The target is an orphan protein from Shewanella, or possibly one domain of it. The site of interest is a mostly helical surface that mixes nonpolar and charged side chains, and the binder is a nanobody of 116 residues.

Target sequence: MSMPKKLSVLCRVEPGCLGPDGREHIEAFCNLAQQAMKHFAVDLVTWTLVPRYDKTLPEMEYSIDNKWLSRSQVSIYFNTLGQDLDTFEEVFNDKLTAFINLYLARKS

Starting nanobody: QLQLVESGGGLVQAGGSLRLSCTASGSTAVMGWFRQGPGKEREFVAYIIISIGSTYYADSVKGRFTISRDNAKNTLYLQMNSLKSEDTAVYYCAAISADFSPALVWGKGTRVTVSS

In silico complex, binder last:
Amino acid sequence: MSMPKKLSVLCRVEPGCLGPDGREHIEAFCNLAQQAMKHFAVDLVTWTLVPRYDKTLPEMEYSIDNKWLSRSQVSIYFNTLGQDLDTFEEVFNDKLTAFINLYLARKS
Amino acid sequence: QLQLVESGGGLVQAGGSLRLSCTASGSTAVMGWFRQGPGKEREFVAYIIISIGSTYYADSVKGRFTISRDNAKNTLYLQMNSLKSEDTAVYYCAAISADFSPALVWGKGTRVTVSS
């Protein structure tokens, strides 16, 4: 088993979260949100935020060294760092939702 | 938990200027200002993305208000120039934290009254 490495997190964002015109804004949103979030948990993870155009793909995927991890493997990885995966995802989703709301609020 | 403290509100004559401050107790990813005028819903004023310094303004304040930040003091500013009576409101600082604390945090607000 190799030494733990920094976890890569791929987050797919539903265009519908941005309202009926979401597809027109989702790529710009993801780029901006990635910059806003770039220092969140930077000691634990590397983030990539992309649009979720294909609903058959999950909203969250995790990898180390380009190897996909199951949810139980990710949970074990977080536990070795003294972290809880469900808490991590809950906090991240709260921050993403907050940024969505700020992004939408800029239209006065 | 992240806390935000606003200051700098007060009474000012139309056409005047005022600077609001908001000090954050922890790391932030986004900081901004909202306001609520008498009998109105809370509305967006401005925000800044901390990592890249990009700023965004409501149309009603563009050219008159400037949002900025002092990294050393962890303090957000709103410079308000050419104030109008319709700018009368309670101004709230808001932030998205950069750590594992709650995502969106609001200050208690600071009152700005613009008199004619």

Residues are numbered sequentially along each chain, without an antibody numbering scheme. Every structure here is predicted, and every binding outcome is computed from those structures rather than measured. Each mutant is made from, and compared with, the best design so far, called the baseline.

## Mutant 1: I96->T

One would expect the I96->T mutant to bind more weakly than the starting baseline. The edit puts a smaller, more polar side chain near the start of CDR3, the third binding loop. Neither design can be placed reliably on the target, so contacts cannot explain the difference. I96 stays.

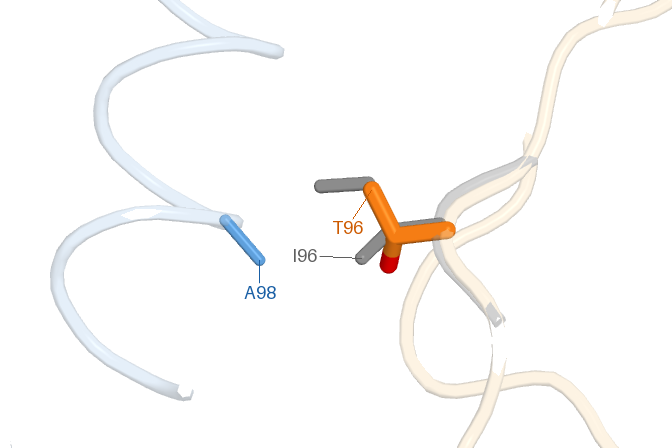
I96->T near target A98, with the old binder laid onto the new pose, the old side chain gray, the new one orange and the target blue. Throughout, dashed lines are the polar contacts of just the one model drawn; the text counts only contacts that most of the models share.

## Mutant 2: Y47->L

With Y47->L in place, the target is predicted to be engaged less well than by the baseline. This framework position, just before CDR2, loses its aromatic ring and hydroxyl. Both binding modes are again uncertain, which leaves the cause open, and Y47 is retained.

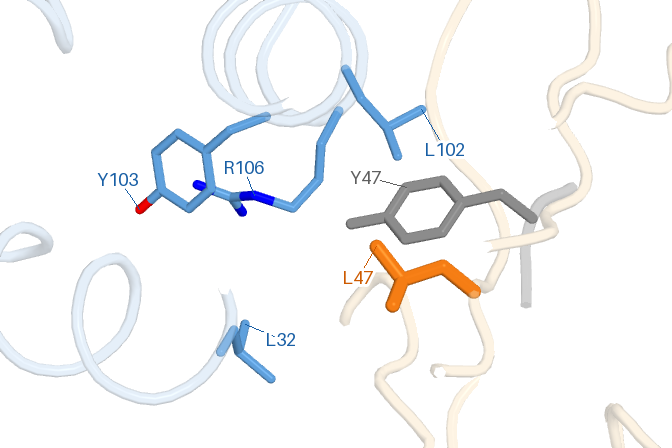
Y47->L with target L32, L102, Y103 and R106.

## Mutant 3: S97->G

The sequence containing S97->G is predicted to bind more tightly. The binder now takes up a definite position, with the backbone of G97 hydrogen-bonded to target K95. Glycine permits backbone angles that other residues resist, so it may let CDR3 settle against the helix. This mutant becomes the baseline.

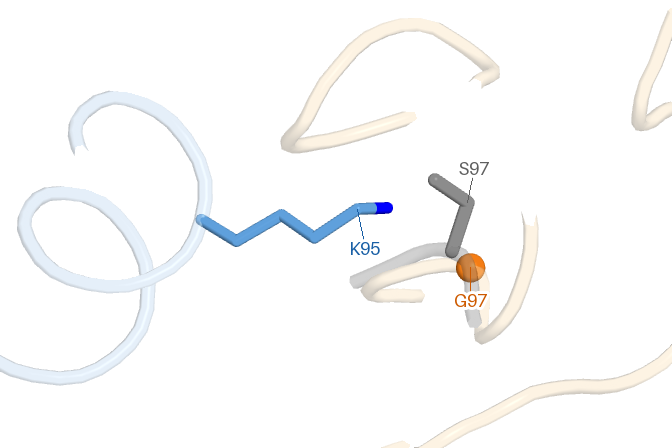
S97->G with target K95.

## Mutant 4: A98->R

The binder carrying A98->R roughly matches the baseline in predicted binding. Its alanine only grazes target H39, F40, A41 and K95, whereas arginine rests against H39 and forms a backbone-to-backbone hydrogen bond with A41. The cost of ordering a long, charged side chain may offset these contacts. The edit is not kept.

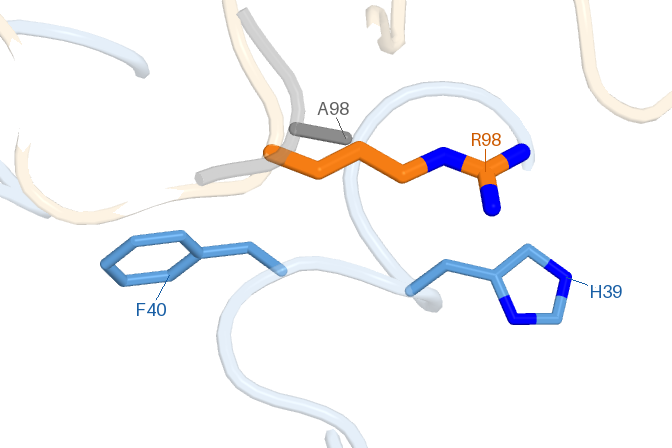
Binder edit A98->R with target H39 and F40.

## Mutant 5: L104->V

One would expect the L104->V mutant to bind far more weakly. L104, late in CDR3, makes only glancing contact with target A98, yet with valine the complex is no longer well defined. So small a contact does not explain the loss; perhaps leucine supports the shape of the loop. L104 stays.

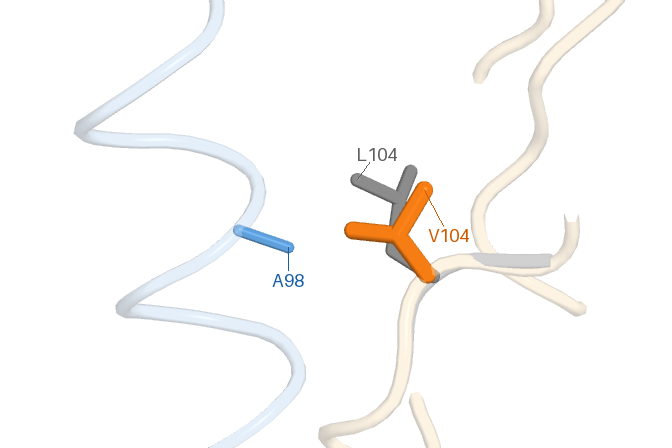
L104->V laid onto the baseline pose, beside target A98.

## Mutant 6: I52->Y

With I52->Y in place, predicted engagement of the target is far poorer. I52 in CDR2 lies against target Q35, while the tyrosine mutant has no dependable placement. The larger ring may be hard to accommodate beside this helix, and the baseline is unchanged.

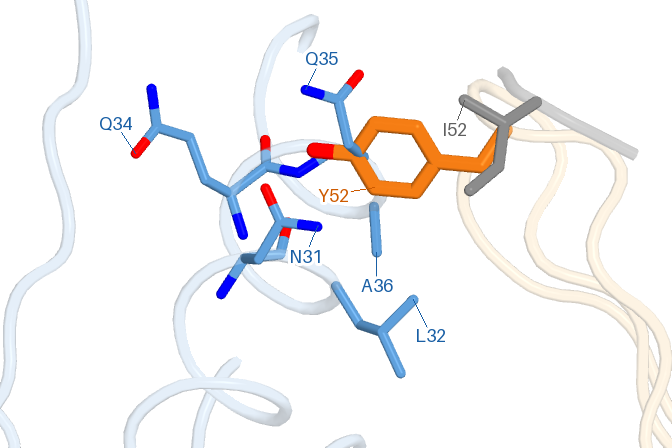
I52->Y laid onto the baseline pose, with target N31, L32, Q34, Q35 and A36.

## Mutant 7: Y47->W/I49->F

The sequence containing Y47->W/I49->F is predicted to bind much more loosely. In the baseline, Y47 meets target L102, and I49 nestles among target L32, A36 and F99. Enlarging both leaves no clear binding mode, possibly through crowding. Neither edit can be blamed alone, and both are dropped.

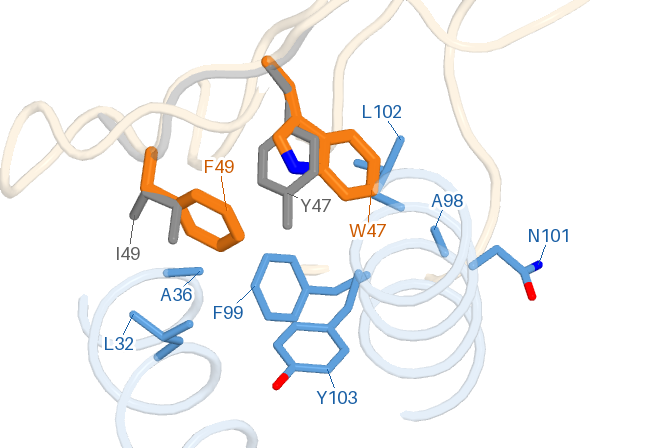
Y47->W/I49->F laid onto the baseline pose, with target residues including L32, A36, F99 and L102.

## Mutant 8: A29->L

The binder carrying A29->L far outperforms the baseline in predicted binding. Alanine at this CDR1 position scarcely reaches target A36, but leucine packs against target M37, H39 and F40. The likely reason for the gain is that the longer nonpolar side chain fills space that a methyl group leaves empty, shielding a largely hydrophobic patch from water. A29->L joins S97->G in the baseline.

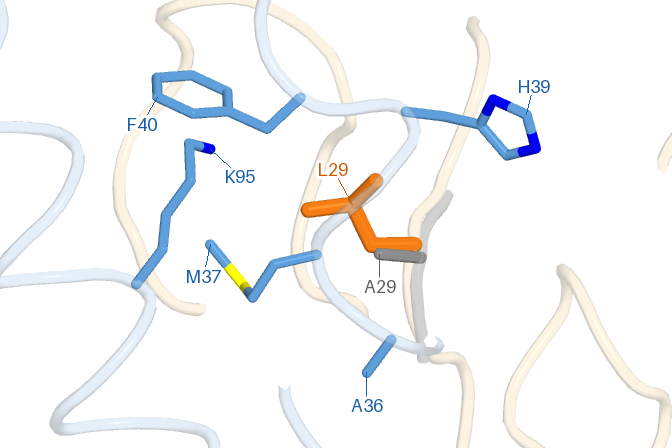
A29->L with target A36, M37, H39, F40 and K95.

## Mutant 9: I49->L

One would expect the I49->L mutant to bind far more weakly. Leucine keeps the contacts with target L32 and F99 but loses A36, and elsewhere binder F100 loses its packing against target F88. The two side chains are the same size and differ in branching, which suggests that shape here affects how the whole binder sits. I49 is retained.

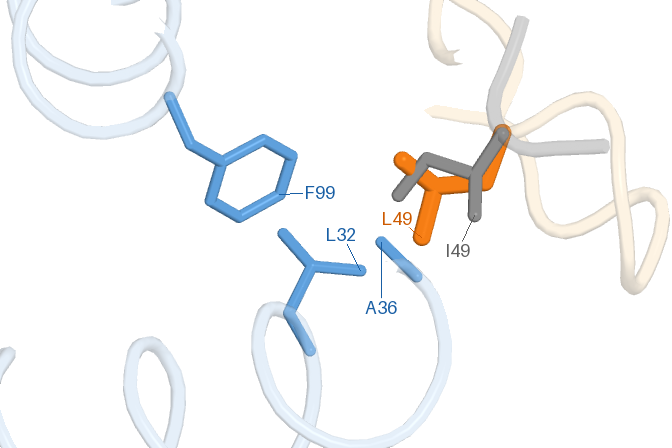
I49->L with target L32, A36 and F99.

## Mutant 10: G97->Q

With G97->Q in place, the target is expected to be engaged less well. The backbone hydrogen bond to target K95 survives, so that contact does not account for the decline. Since both serine and glutamine fare worse than glycine, the loop may need flexibility or the absence of a side chain here. G97 stays.

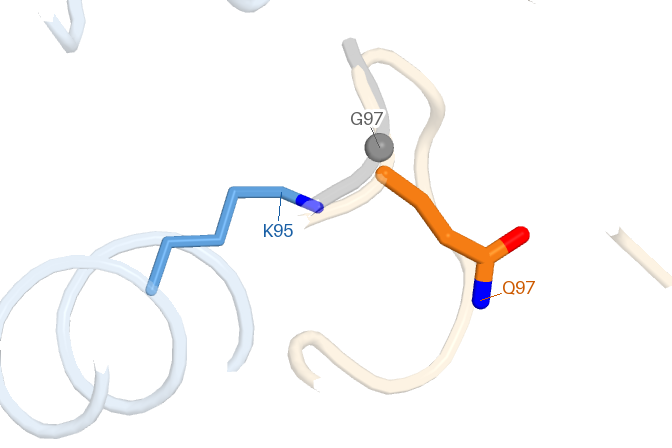
G97->Q with target K95.

## Mutant 11: L29->F/I52->L

The sequence containing L29->F/I52->L is predicted to bind much more loosely. The baseline sets L29 against target M37, H39 and F40, and I52 against target Q35, but the mutant cannot be positioned with confidence. Phenylalanine may overfill its space, or leucine may fit poorly at position 52. The effects cannot be separated, and neither edit is kept.

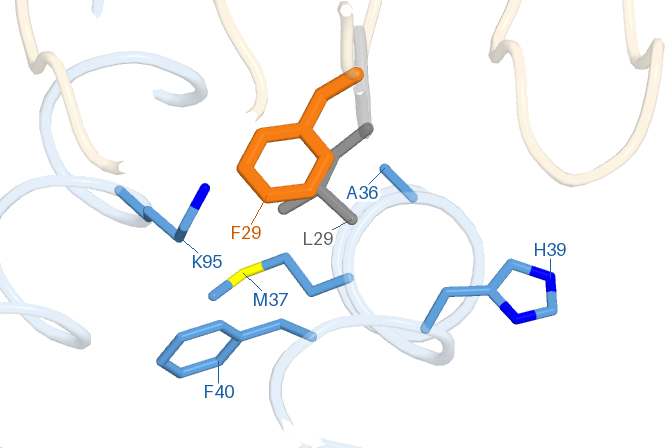
L29->F with target A36, M37, H39, F40 and K95.

## Mutant 12: Y56->R

The binder carrying Y56->R is about level with the baseline in predicted binding. Y56, just after CDR2, lies against target L32 and R106, whereas arginine makes no consistent contact. The tyrosine's packing therefore seems to contribute little. With no gain, the baseline stands.

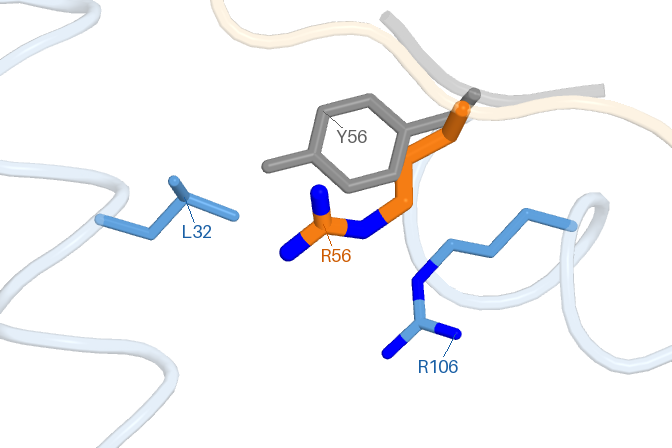
Y56->R with target L32 and R106.

## Mutant 13: P102->Q

One would expect the P102->Q mutant to bind about as tightly as the baseline. Both residues merely brush target K95, and this part of CDR3 apparently does not depend on the rigidity of proline. P102 stays.

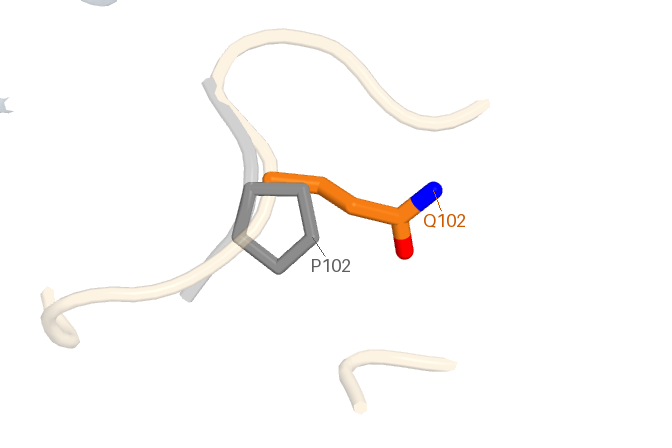
P102->Q, with no target residue close enough to be drawn.

## Mutant 14: I96->T

With I96->T in place, now on a baseline containing L29 and G97, predicted engagement is far worse. Isoleucine packs against target K95, A98 and F99, while threonine retains only K95. Both residues branch at the beta carbon, so the loss probably reflects threonine's shorter reach and its hydroxyl in a nonpolar setting. The result agrees in direction with mutant 1, and I96 is again retained.

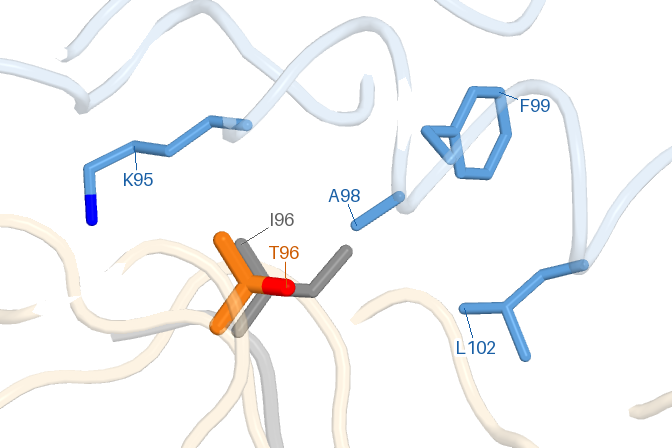
I96->T with target K95, A98, F99 and L102.

## Mutant 15: S51->D

The sequence containing S51->D is predicted to bind with little change in tightness. S51 in CDR2 hydrogen-bonds to the backbone of target Q35 and touches target K38. Aspartate instead forms a salt bridge with K38, and both hydrogen-bonds to and packs against target H39. Losing the old bond and partly removing water from a charge may cancel these gains. The edit is not kept.

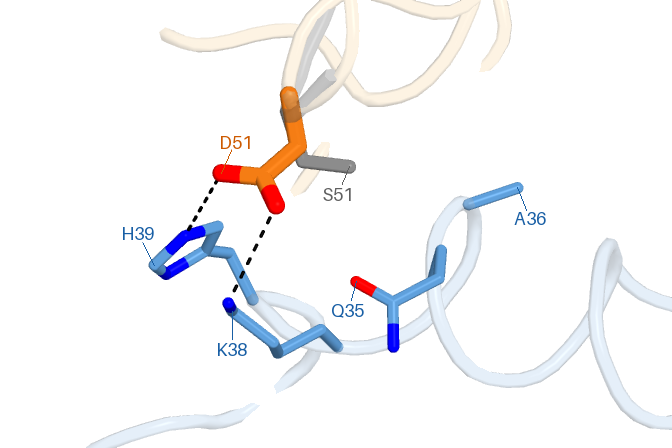
S51->D with target Q35, A36, K38 and H39.

## Mutant 16: S101->F

The binder carrying S101->F roughly equals the baseline in computed binding. Its backbone hydrogen bond to target K95 persists while neighboring contacts shift. Binder D99 gains a salt bridge with K95, and P102 gains packing against target D94. Meanwhile, binder F100 loses target V91, and binder A103 loses target D94 and K95. The exchange appears to balance out, and the baseline stands.

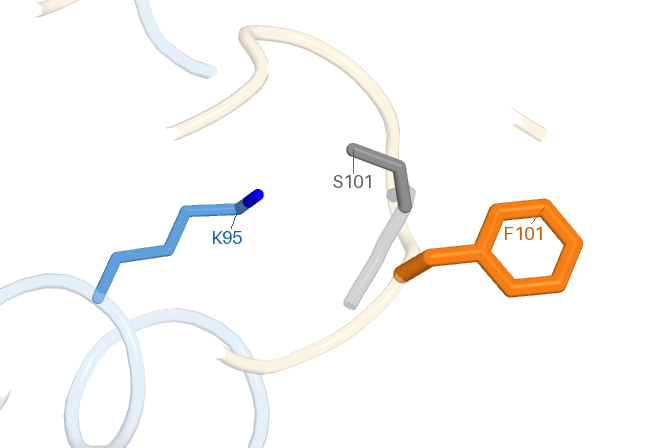
S101->F with target K95.

## Mutant 17: Y47->T/I52->V

One would expect the Y47->T/I52->V mutant to bind more weakly. Y47 lies across target L102 and R106, while threonine only just reaches R106. Valine at position 52 keeps the contact with target Q35. The missing ring is a plausible cause, although the paired edits prevent a firm assignment. Both are dropped.

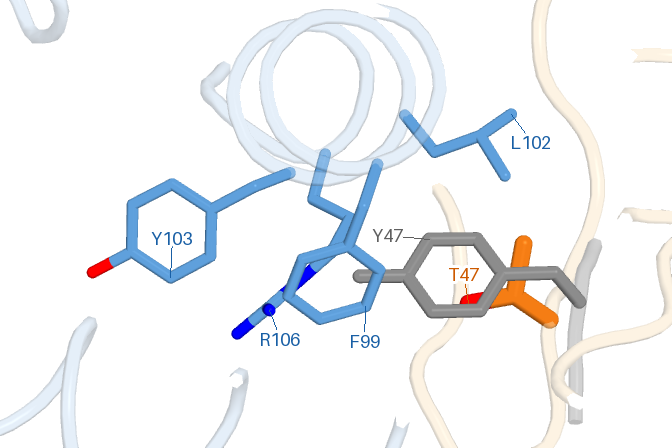
Y47->T with target F99, L102, Y103 and R106.

## Mutant 18: Y56->E

With Y56->E in place, the target is predicted to be engaged about as well as before. Glutamate gives up target L32 and still rests against target R106, though it forms no salt bridge. Aromatic, positive and negative side chains thus fare alike at position 56, suggesting a tolerant edge of the interface. Y56 stays.

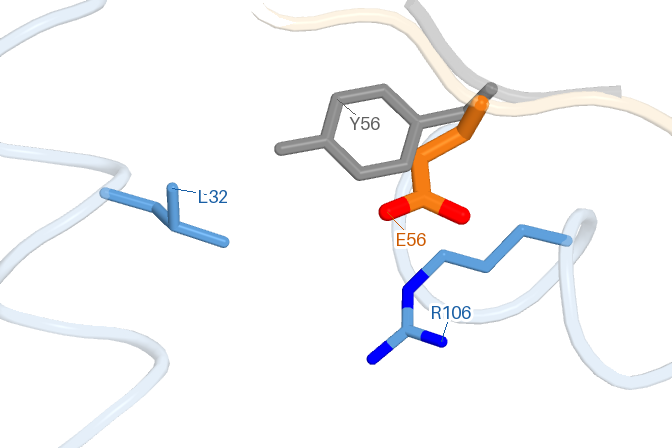
Y56->E with target L32 and R106.

## Mutant 19: F100->Y/S101->G

The sequence containing F100->Y/S101->G is predicted to bind more tightly. Y100 preserves phenylalanine's packing against target F40, F88 and V91 and extends it to T87. G101 loses the backbone hydrogen bond to target K95 and now only skims that residue. Tyrosine's extra reach, glycine's flexibility or both could be responsible, since neither edit is tested alone. Both are carried forward.

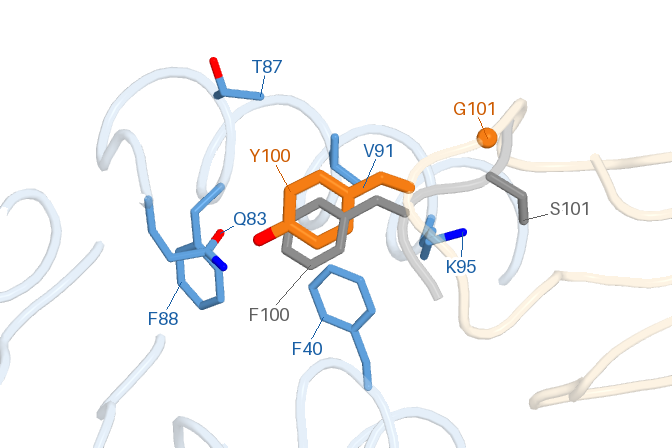
F100->Y/S101->G with target F40, Q83, T87, F88, V91 and K95.

## The final design

The best design overall is mutant 19, which carries A29->L/S97->G/F100->Y/S101->G. It is predicted to bind far better than the starting nanobody, and its interface is modelled with confidence.

Final sequence: QLQLVESGGGLVQAGGSLRLSCTASGSTLVMGWFRQGPGKEREFVAYIIISIGSTYYADSVKGRFTISRDNAKNTLYLQMNSLKSEDTAVYYCAAIGADYGPALVWGKGTRVTVSS

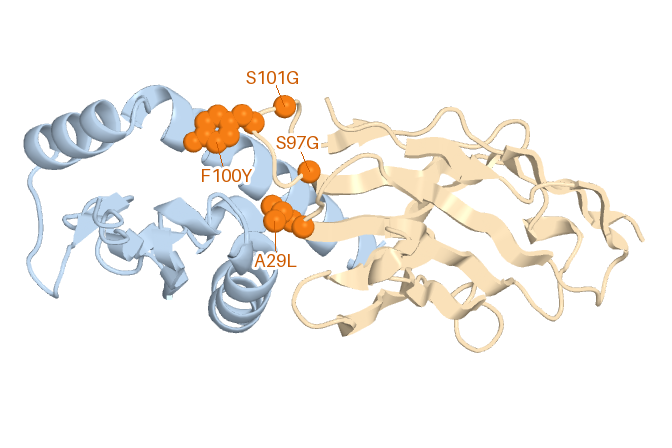
The whole final complex, with the target pale blue, the binder pale orange and the side chains that differ from the start as orange spheres.

## What the target wants from a binder

The predictions favor closely fitted nonpolar side chains at the center of the interface. These are leucine at binder position 29 against target M37, H39 and F40, isoleucine at 49 against target L32, A36 and F99, and isoleucine at 96 against target K95, A98, F99 and L102. Aromatic rings extend this surface: binder Y47 covers target F99, L102 and R106 and hydrogen-bonds to R106, while binder Y100 meets target F40, T87, F88 and V91.

In CDR3, the predictions favor glycine at 97, whose backbone bonds to target K95, along with the Y100 and G101 pair and leucine over valine at 104. Isoleucine is the safest choice at binder position 52, although only tyrosine is tried there alone.

The edits to avoid are a smaller polar residue at 96, altered branching at 49, tyrosine at 52 and larger rings at 47 and 49 together. Every mutant that replaces Y47 is also predicted to bind worse. Binder positions 51, 56, 98 and 102 tolerate the substitutions tried, but new charges or polar contacts there bring no predicted gain.